Researcher: The target is a carboxypeptidase regulatory-like domain-containing protein from Cytophagales.

Target sequence: MNTNPSVITGSVCTADKQPVAEARVYFVAGPVALPDITTLTDSAGKFSLSAPVDGTYQIGCTVDGFEPATASVAITKGENAQLEISLKR

Starting nanobody, numbered sequentially along the chain like the target: QVQLQESGGGLVQAGGSLRLTCALSERSSSILAMGWFRQPPGKEREFVASLNLNFGNTHYTDSVKGRFTISRDNAENTLYLQMNSLKTEDTAVYYCAASFGGYSRSEDAYVYWGQGTQVTVSS

A model of the two together, with the target as the first chain:
């Protein structure tokens, strides 16, 4: 079993597909204990987080003016994964 | 265990330049960003700059934009902060830090920290 970490990348946008910069993205749950850190989306709404093992991760996203969101992403076979989060006002 | 060590601090006259170096004890594939923070005398530690190791994009606090440049070497074990046009308000202890996320201005997102290097800018 390969235990090298994988990268979860993704984007955060509004319902009408506008990127959301400076949104807070963090782990809600996962297959192991995870660091309590928050990353931010960049000007294109993109983010990344390091995922230490295979499994399913729950990713949270918050930013002022929008309802909090969560989404799931699975890491299989040590491969990187992508996730899109759409926020509601 | 990843350890960070800053060097290159010192005393410099206003308008001068310094280059800070941060040596990593080992490359960890879990680290997605590295950055610099500083603590001015009597103030809280504040964000200076960050570099996303996967995408290569950089972020700077407004007060250093255009004067400071964050970069790394091709071996990916050394982070730099080139500080030009230094001002007395740049006087601080500078810390190197590393994160498992791709970008943050908050120190809470950084899991590895150096011990700091003093930069003093005299008028």
């Amino acid at each position: 079993m390969n235990t090298n970490p994988s990268v979860i990348t993704g984007s955060v946008c509004t319902a009408d597909k506008q990127p959301v910069a400076e949104a807070r993205v963090y782990f809600v749950a996962g297959p192991v204990a995870l660091p309590d850190i928050t990353t931010l989306t960049d000007s294109a709404g993109k983010f990344s987080l390091s995922a230490p093992v295979d499994g399913t991760y729950q990713i949270g996203c918050t930013v002022d003016g929008f309802e909090p969101a969560t989404a799931s992403v699975a890491i299989t076979k040590g491969e990187n994964a992508q996730l899109e989060i759409s926020l509601k006002r | 265990q990843v350890q960070l060590q800053e060097s290159g601090g010192g005393l410099v006259q206003a308008g001068g330049s310094l280059r800070l170096t941060c040596a990593l004890s080992e490359r960890s594939s879990s680290i997605l960003a590295m950055g610099w923070f500083r603590q001015p005398p009597g103030k809280e530690r504040e964000f200076v700059a960050s570099l996303n190791l996967n995408f290569g994009n950089t972020h700077y606090t407004d007060s250093v934009k255009g004067r400071f440049t964050i970069s790394r070497d091709n071996a990916e074990n050394t982070l730099y902060l080139q500080m030009n046009s230094l001002k007395t308000e740049d006087t601080a202890v500078y810390y190197c830090a590393a994160s498992f996320g791709g970008y943050s201005r908050s120190e809470d997102a950084y899991v590895y920290w150096g011990q700091g290097t003093q930069v003093t800018v005299s008028s």

Modeller: Every structure and outcome here is computed rather than measured, with each effect inferred by comparing predicted interfaces.

Researcher: Would F55Y, in the binder's CDR2, make a stronger or a weaker candidate?

Modeller: Much weaker, the prediction says. Phe55 only grazes the target's Thr9, yet with a hydroxyl added to the ring, the design has no reliable binding position. So faint a contact doesn't explain the drop. The starting nanobody remains the template, the best design so far.

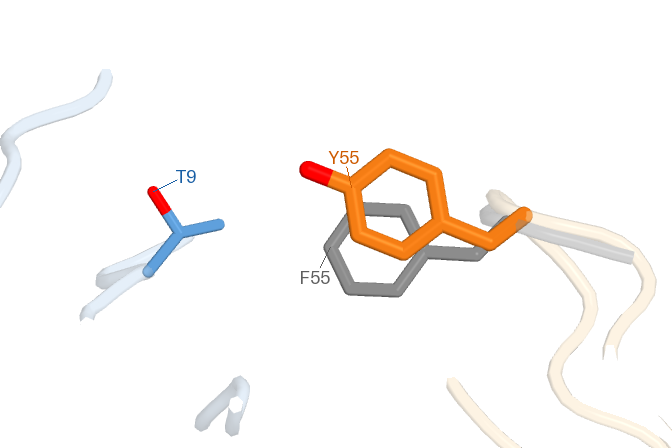
F55Y near the target's Thr9, laid onto the earlier design's pose, with the old side chain gray, the new one orange and target residues blue. Only one of the repeated predictions is pictured each time, with dashes for its possible hydrogen bonds; the discussion ignores those that don't recur across predictions.

Researcher: Does R105H, in CDR3, compromise binding?

Modeller: No, it is predicted to match the template, and Arg105 stays. Arginine forms a salt bridge with the target's Glu22, while histidine hydrogen-bonds to that glutamate and rests against the target's Leu40. The binder's Tyr103 stops packing against Glu22. The gains and losses may simply cancel.

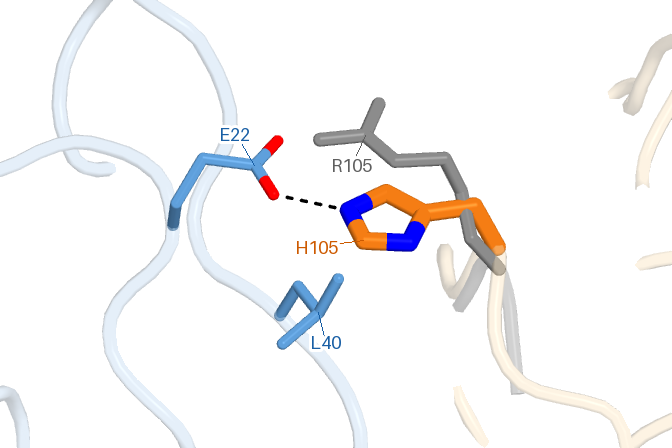
R105H with the target's Glu22 and Leu40.

Researcher: Does N54L, in CDR2, bind more tightly or more loosely?

Modeller: More tightly, in the prediction. Asn54 just brushes the target's Val7. Leucine lightly touches Val7, Thr9 and Ser48, and the binder's neighbouring Phe55 now settles against Ser48. A nonpolar side chain probably suits these strand residues better than an amide, and may help seat the loop. This design becomes the template.

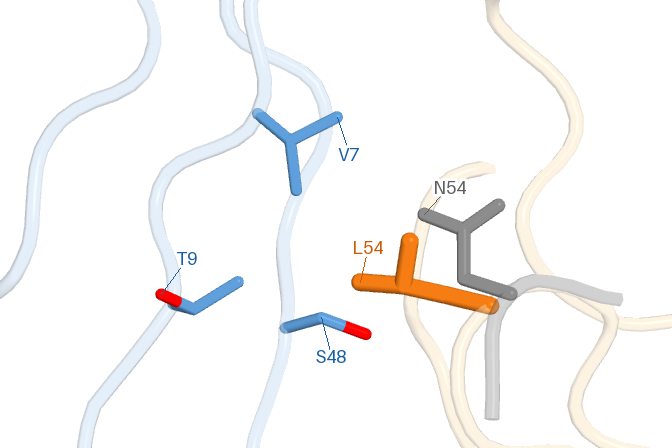
N54L with the target's Val7, Thr9 and Ser48.

Researcher: Does Y103N, in CDR3, improve binding?

Modeller: No, predicted binding is far worse. Tyr103 hydrogen-bonds to the target's Glu22 and lies against both Glu22 and Leu40, while its backbone bonds to Thr39 and to the backbone of Leu40. With asparagine, no dependable complex emerges. The short amide presumably cannot cover Leu40 and reach Glu22 as the ring and hydroxyl do.

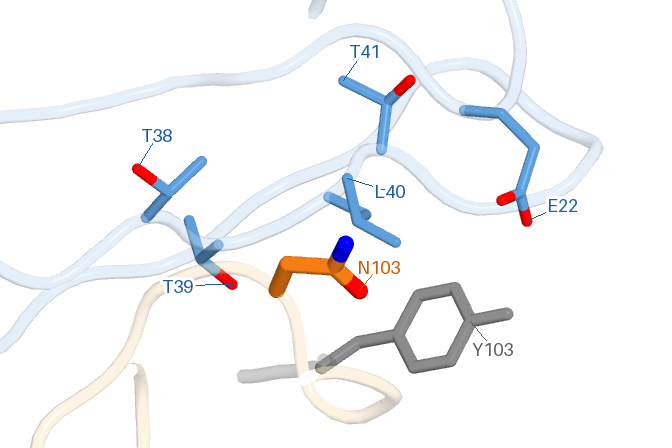
Y103N laid onto the earlier design's pose, with the target's Glu22 and Thr38 to Thr41.

Researcher: Is A109V, further along CDR3, a stronger or a weaker candidate?

Modeller: Far weaker, as modelled. Ala109 sits at the fringe of the target's loop residues Ile37 and Thr38, and the valine design cannot be placed with confidence. A branched side chain might crowd that loop or disturb CDR3 itself, though such light contacts leave the cause open.

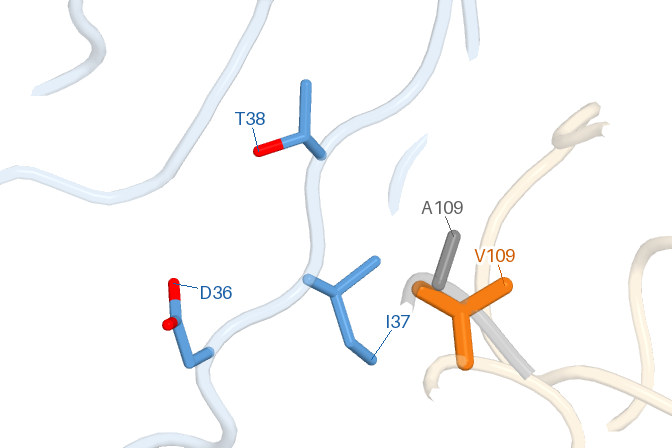
A109V with the target's Asp36, Ile37 and Thr38.

Researcher: Does F100E, also in CDR3, compromise binding?

Modeller: Yes, severely, according to the prediction. Phe100 leans on the target's Pro35 and makes a backbone-to-backbone hydrogen bond with Ser50. Glutamate leaves the binding position uncertain. Its charged group is probably a poor substitute for a nonpolar ring beside proline.

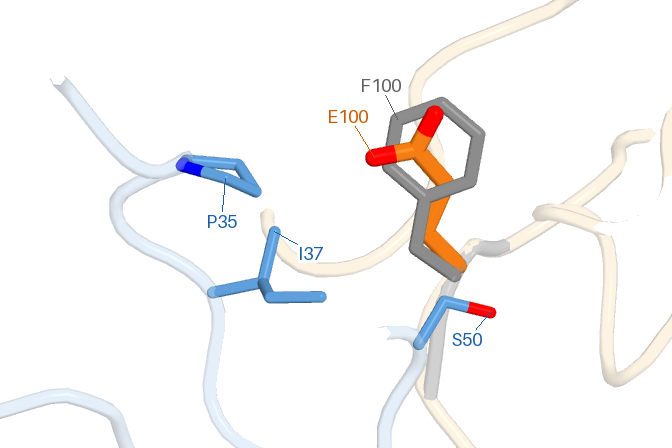
F100E laid onto the earlier design's pose, with the target's Pro35, Ile37 and Ser50.

Researcher: Does H59R, at the edge of CDR2, bind more tightly or more loosely?

Modeller: Much more loosely, by prediction. His59 makes glancing contact with the target's Asp42. Arginine could in principle pair with that acid, but the design yields no trustworthy arrangement at all. The contacts don't say why, and a nearby opposite charge is no guarantee of a gain.

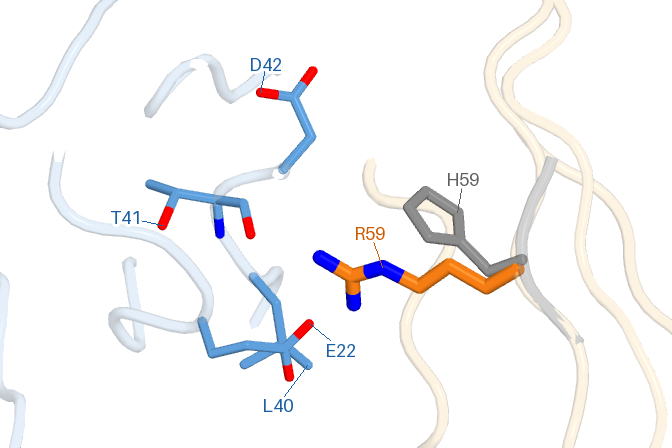
H59R laid onto the earlier design's pose, with the target's Glu22, Leu40, Thr41 and Asp42.

Researcher: Does Y103T improve binding?

Modeller: No, it is expected to make binding far worse. Threonine offers a hydroxyl, as tyrosine does, but holds it close to the backbone, and the complex becomes uncertain. Together with the asparagine result, this suggests that polarity alone is insufficient. The position seems to need tyrosine's reach and broad face against the target's Glu22 and Leu40.

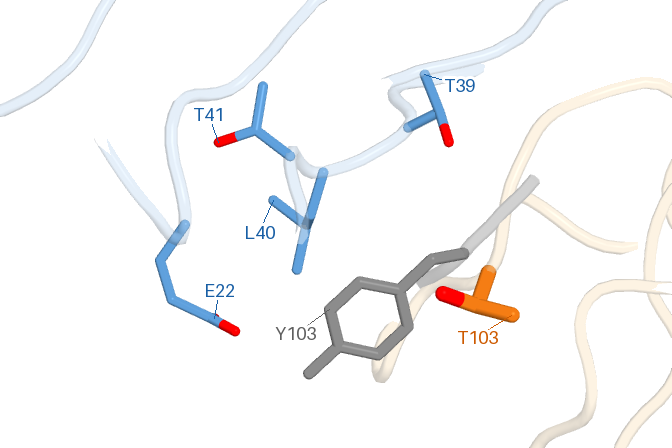
Y103T laid onto the earlier design's pose, with the target's Glu22, Thr39, Leu40 and Thr41.

Researcher: Would F100Q be a stronger or a weaker candidate?

Modeller: Weaker, the prediction suggests. Gln100 keeps the backbone hydrogen bond to the target's Ser50 but gives up the packing against Pro35, and the binder's Phe55 loses its seat on Ser48. The neutral amide costs less than glutamate, yet a polar side chain still appears ill-suited here.

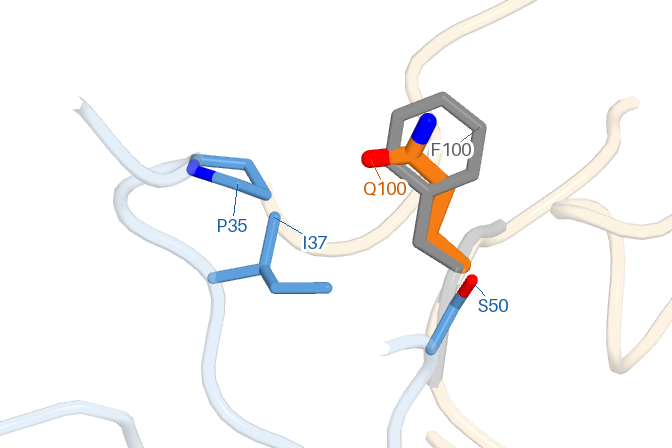
F100Q with the target's Pro35, Ile37 and Ser50.

Researcher: Does N52I, in CDR2, compromise binding?

Modeller: Yes, the computed loss is large. Asn52 skims the target's Ser48, whereas Ile52 lies against Val28, with the nanobody docked differently. That hydrophobic contact belongs to another, poorer arrangement. Asparagine may help shape CDR2, but its faint contact doesn't establish that.

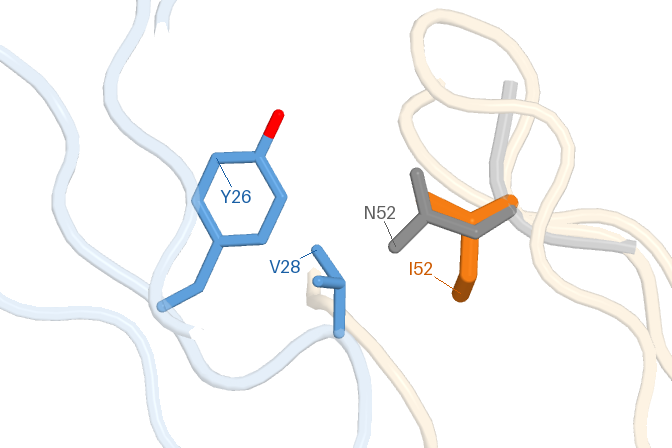
N52I with the target's Tyr26 and Val28, the old binder laid onto the new pose.

Researcher: Does L32V, in CDR1, bind more tightly or more loosely?

Modeller: Far more loosely, as predicted. Leu32 nestles against the target's strand residues Val7, Ser48, Leu49 and Ser50. With valine, no convincing complex forms. Valine is hydrophobic too, but it is shorter and branches nearer the backbone, so it probably cannot fill the same space.

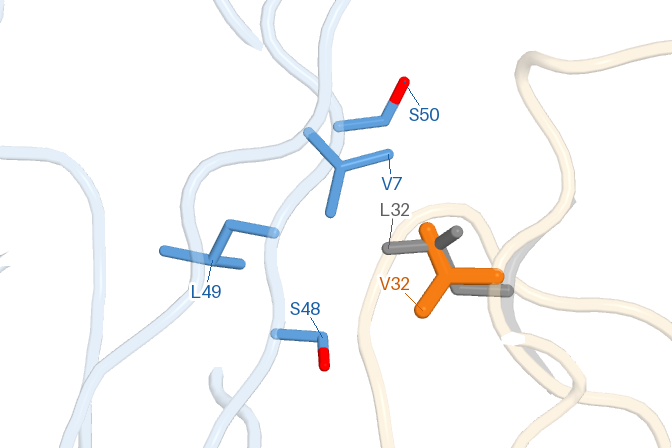
L32V with the target's Val7, Ser48, Leu49 and Ser50.

Researcher: Does S104A, in CDR3, improve binding?

Modeller: No, it is roughly neutral in the prediction, and the template keeps Ser104. Both side chains only brush the target's Thr38 and Leu40, so the hydroxyl seems dispensable. Next door, the binder's Arg105 trades its salt bridge with Glu22 for packing against Leu40, at no apparent net cost.

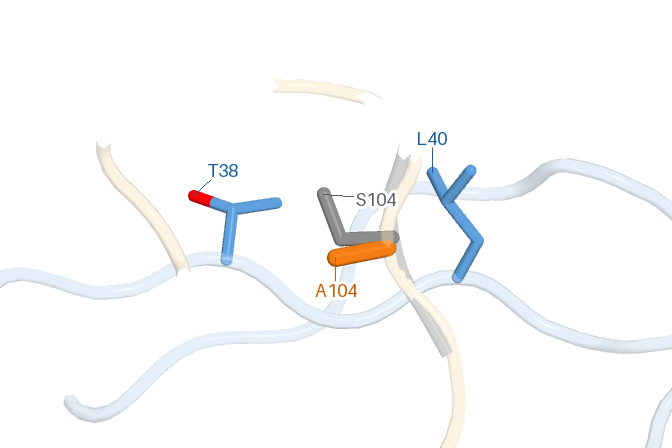
S104A with the target's Thr38 and Leu40.

Researcher: Is R105N a stronger or a weaker candidate?

Modeller: Weaker, as computed. The salt bridge to the target's Glu22 goes, Asn105 hardly reaches Leu40, and the binder's Phe55 loses its packing against Ser48. The designs that held level had residue 105 bonding to Glu22, resting on Leu40, or both. Asparagine does neither, which may account for the drop.

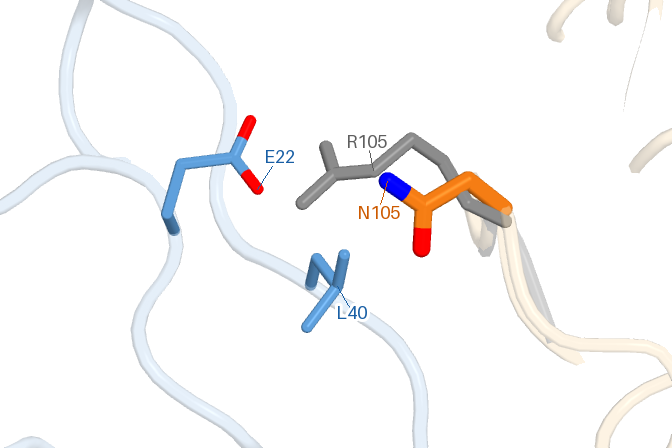
R105N with the target's Glu22 and Leu40.

Researcher: Does G101A, in CDR3, compromise binding?

Modeller: No, it is a predicted improvement. Gly101 lies within light contact of the target's Ile37, Thr39, Ser48 and Leu49, and alanine's methyl group sits firmly against Thr39. It plausibly fills a small gap, and may also stiffen the loop beside the binder's Gly102, whose backbone bonds to Thr39 and Ser48. The template now carries N54L+G101A.

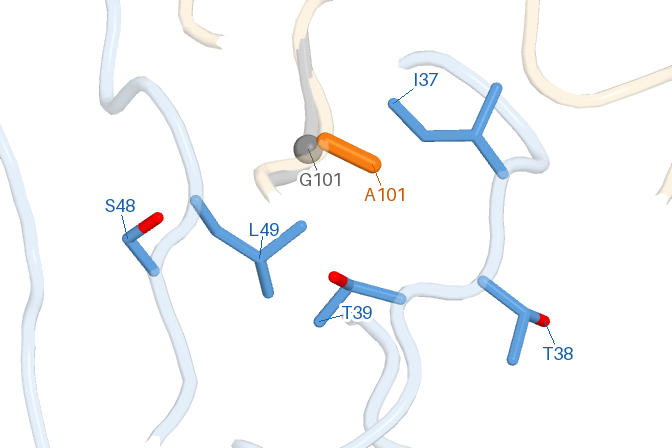
G101A with the target's Ile37, Thr38, Thr39, Ser48 and Leu49.

Researcher: On that template, does H59I bind more tightly or more loosely?

Modeller: Much more loosely, the modelling indicates. His59 now rests against the target's Asp42, and with isoleucine the nanobody has no reliable placement. A nonpolar group is an unpromising neighbour for aspartate, but arginine also fared badly, so histidine's compact, flat, polar ring may be what fits.

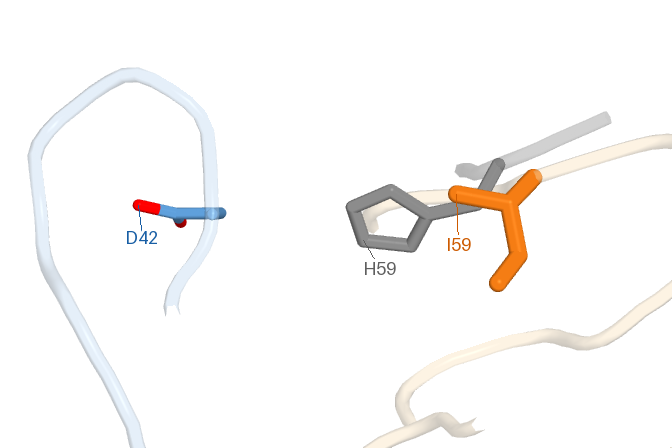
H59I with the target's Asp42.

Researcher: Does F55Y improve binding on the current template?

Modeller: No, the predicted effect is about neutral, so Phe55 stays. Phenylalanine here lies against the target's Thr9, Lys46, Phe47 and Ser48. Tyrosine keeps the Lys46 packing and gives up the rest, but gains a hydrogen bond to the backbone of Phe47. The same replacement was very costly in the starting design, so its effect appears to depend on how the surrounding interface is seated.

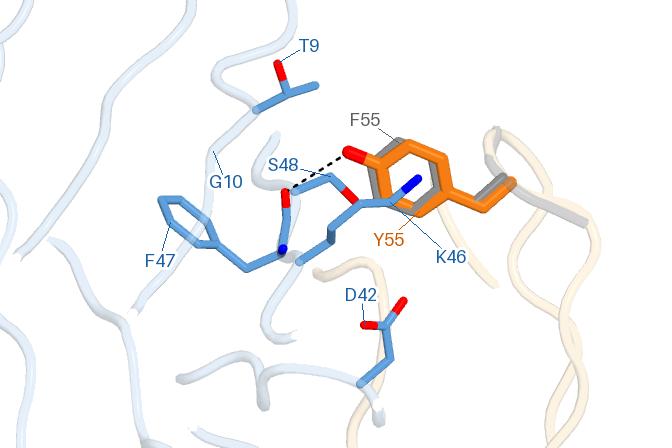
F55Y with the target's Thr9, Gly10, Asp42, Lys46, Phe47 and Ser48.

Researcher: Would F100N be a stronger or a weaker candidate?

Modeller: Far weaker, by prediction. In this template, Phe100 no longer packs against the target's Pro35. Its clear contact is the backbone hydrogen bond to Ser50, which Asn100 retains. The contacts therefore don't explain the loss, although it agrees with the other polar replacements here.

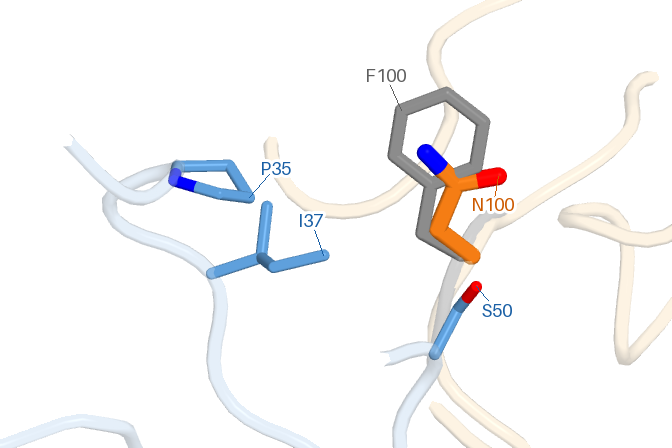
F100N with the target's Pro35, Ile37 and Ser50.

Researcher: Does F100L compromise binding?

Modeller: No, it is expected to match the template, which keeps Phe100. Leucine preserves the same backbone bond to the target's Ser50. Since glutamate, glutamine and asparagine all lose ground, the requirement seems to be nonpolar bulk, with the aromatic ring optional.

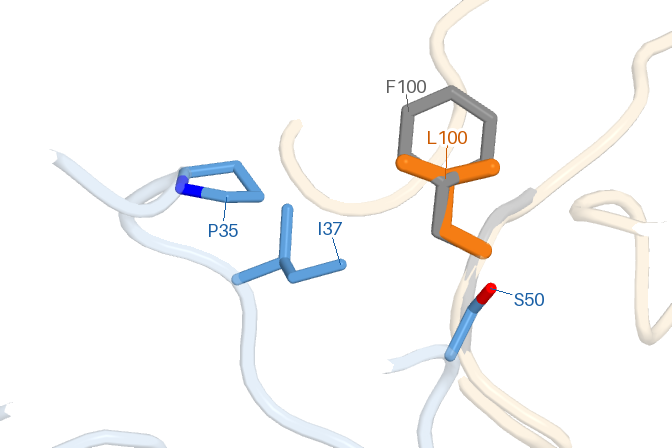
F100L with the target's Pro35, Ile37 and Ser50.

Researcher: Does S29D, in CDR1, bind more tightly or more loosely?

Modeller: Neither; it is predicted to bind about as well, and Ser29 stays. Serine grazes the target's Pro5 and Ser50, while aspartate lies more closely against Pro5. The position is probably exposed enough to accept a charge without gaining from it.

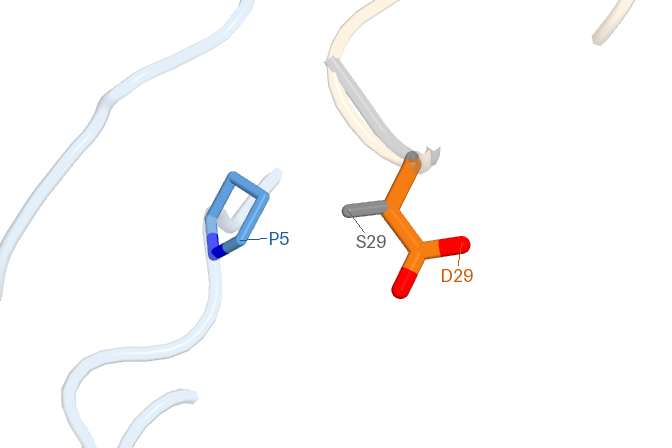
S29D with the target's Pro5.

Researcher: Which design is best overall?

Modeller: N54L+G101A, which is predicted to bind far better than the starting nanobody, though its modelled interface is only moderately confident.

Its sequence: QVQLQESGGGLVQAGGSLRLTCALSERSSSILAMGWFRQPPGKEREFVASLNLLFGNTHYTDSVKGRFTISRDNAENTLYLQMNSLKTEDTAVYYCAASFAGYSRSEDAYVYWGQGTQVTVSS

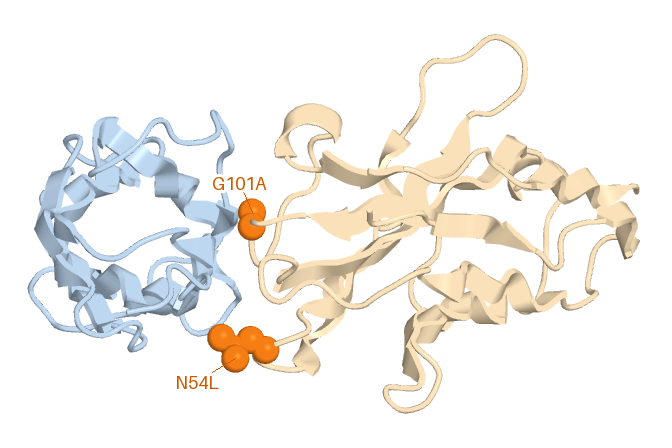
The whole final complex, with the target pale blue, the binder pale orange and the side chains that differ from the start as orange spheres.

Researcher: What does this target want from a binder?

Modeller: The predictions favor a CDR3 that hydrogen-bonds through its backbone to the target's strands, with binder residues 100, 102 and 103 engaging the target's Ser50, Ser48, Thr39 and Leu40. Along that loop, they favor a bulky nonpolar residue at 100, alanine at 101 against Thr39, tyrosine at 103 across Glu22 and Leu40, and arginine or histidine at 105 to engage the same pair.

In CDR1, they favor leucine at 32 against the target's Val7 and Ser48 to Ser50, alongside a backbone bond from the binder's Ser30 to Ser50. In CDR2, they favor leucine at 54 and an aromatic ring at 55 near the target's Lys46 to Ser48. The target's Asp42 is met by the binder's His59 and a hydrogen bond from Asn57. Binder positions 29 and 104 tolerate the replacements tried.

The predictions argue against polar or charged residues at 100, shorter side chains at 32 and 103, and asparagine at 105. They also disfavor isoleucine at 52, arginine or isoleucine at 59, and valine at 109, so a light contact is no assurance that a position is free to change. The predicted gains come from modest nonpolar replacements beside contacts that are already in place.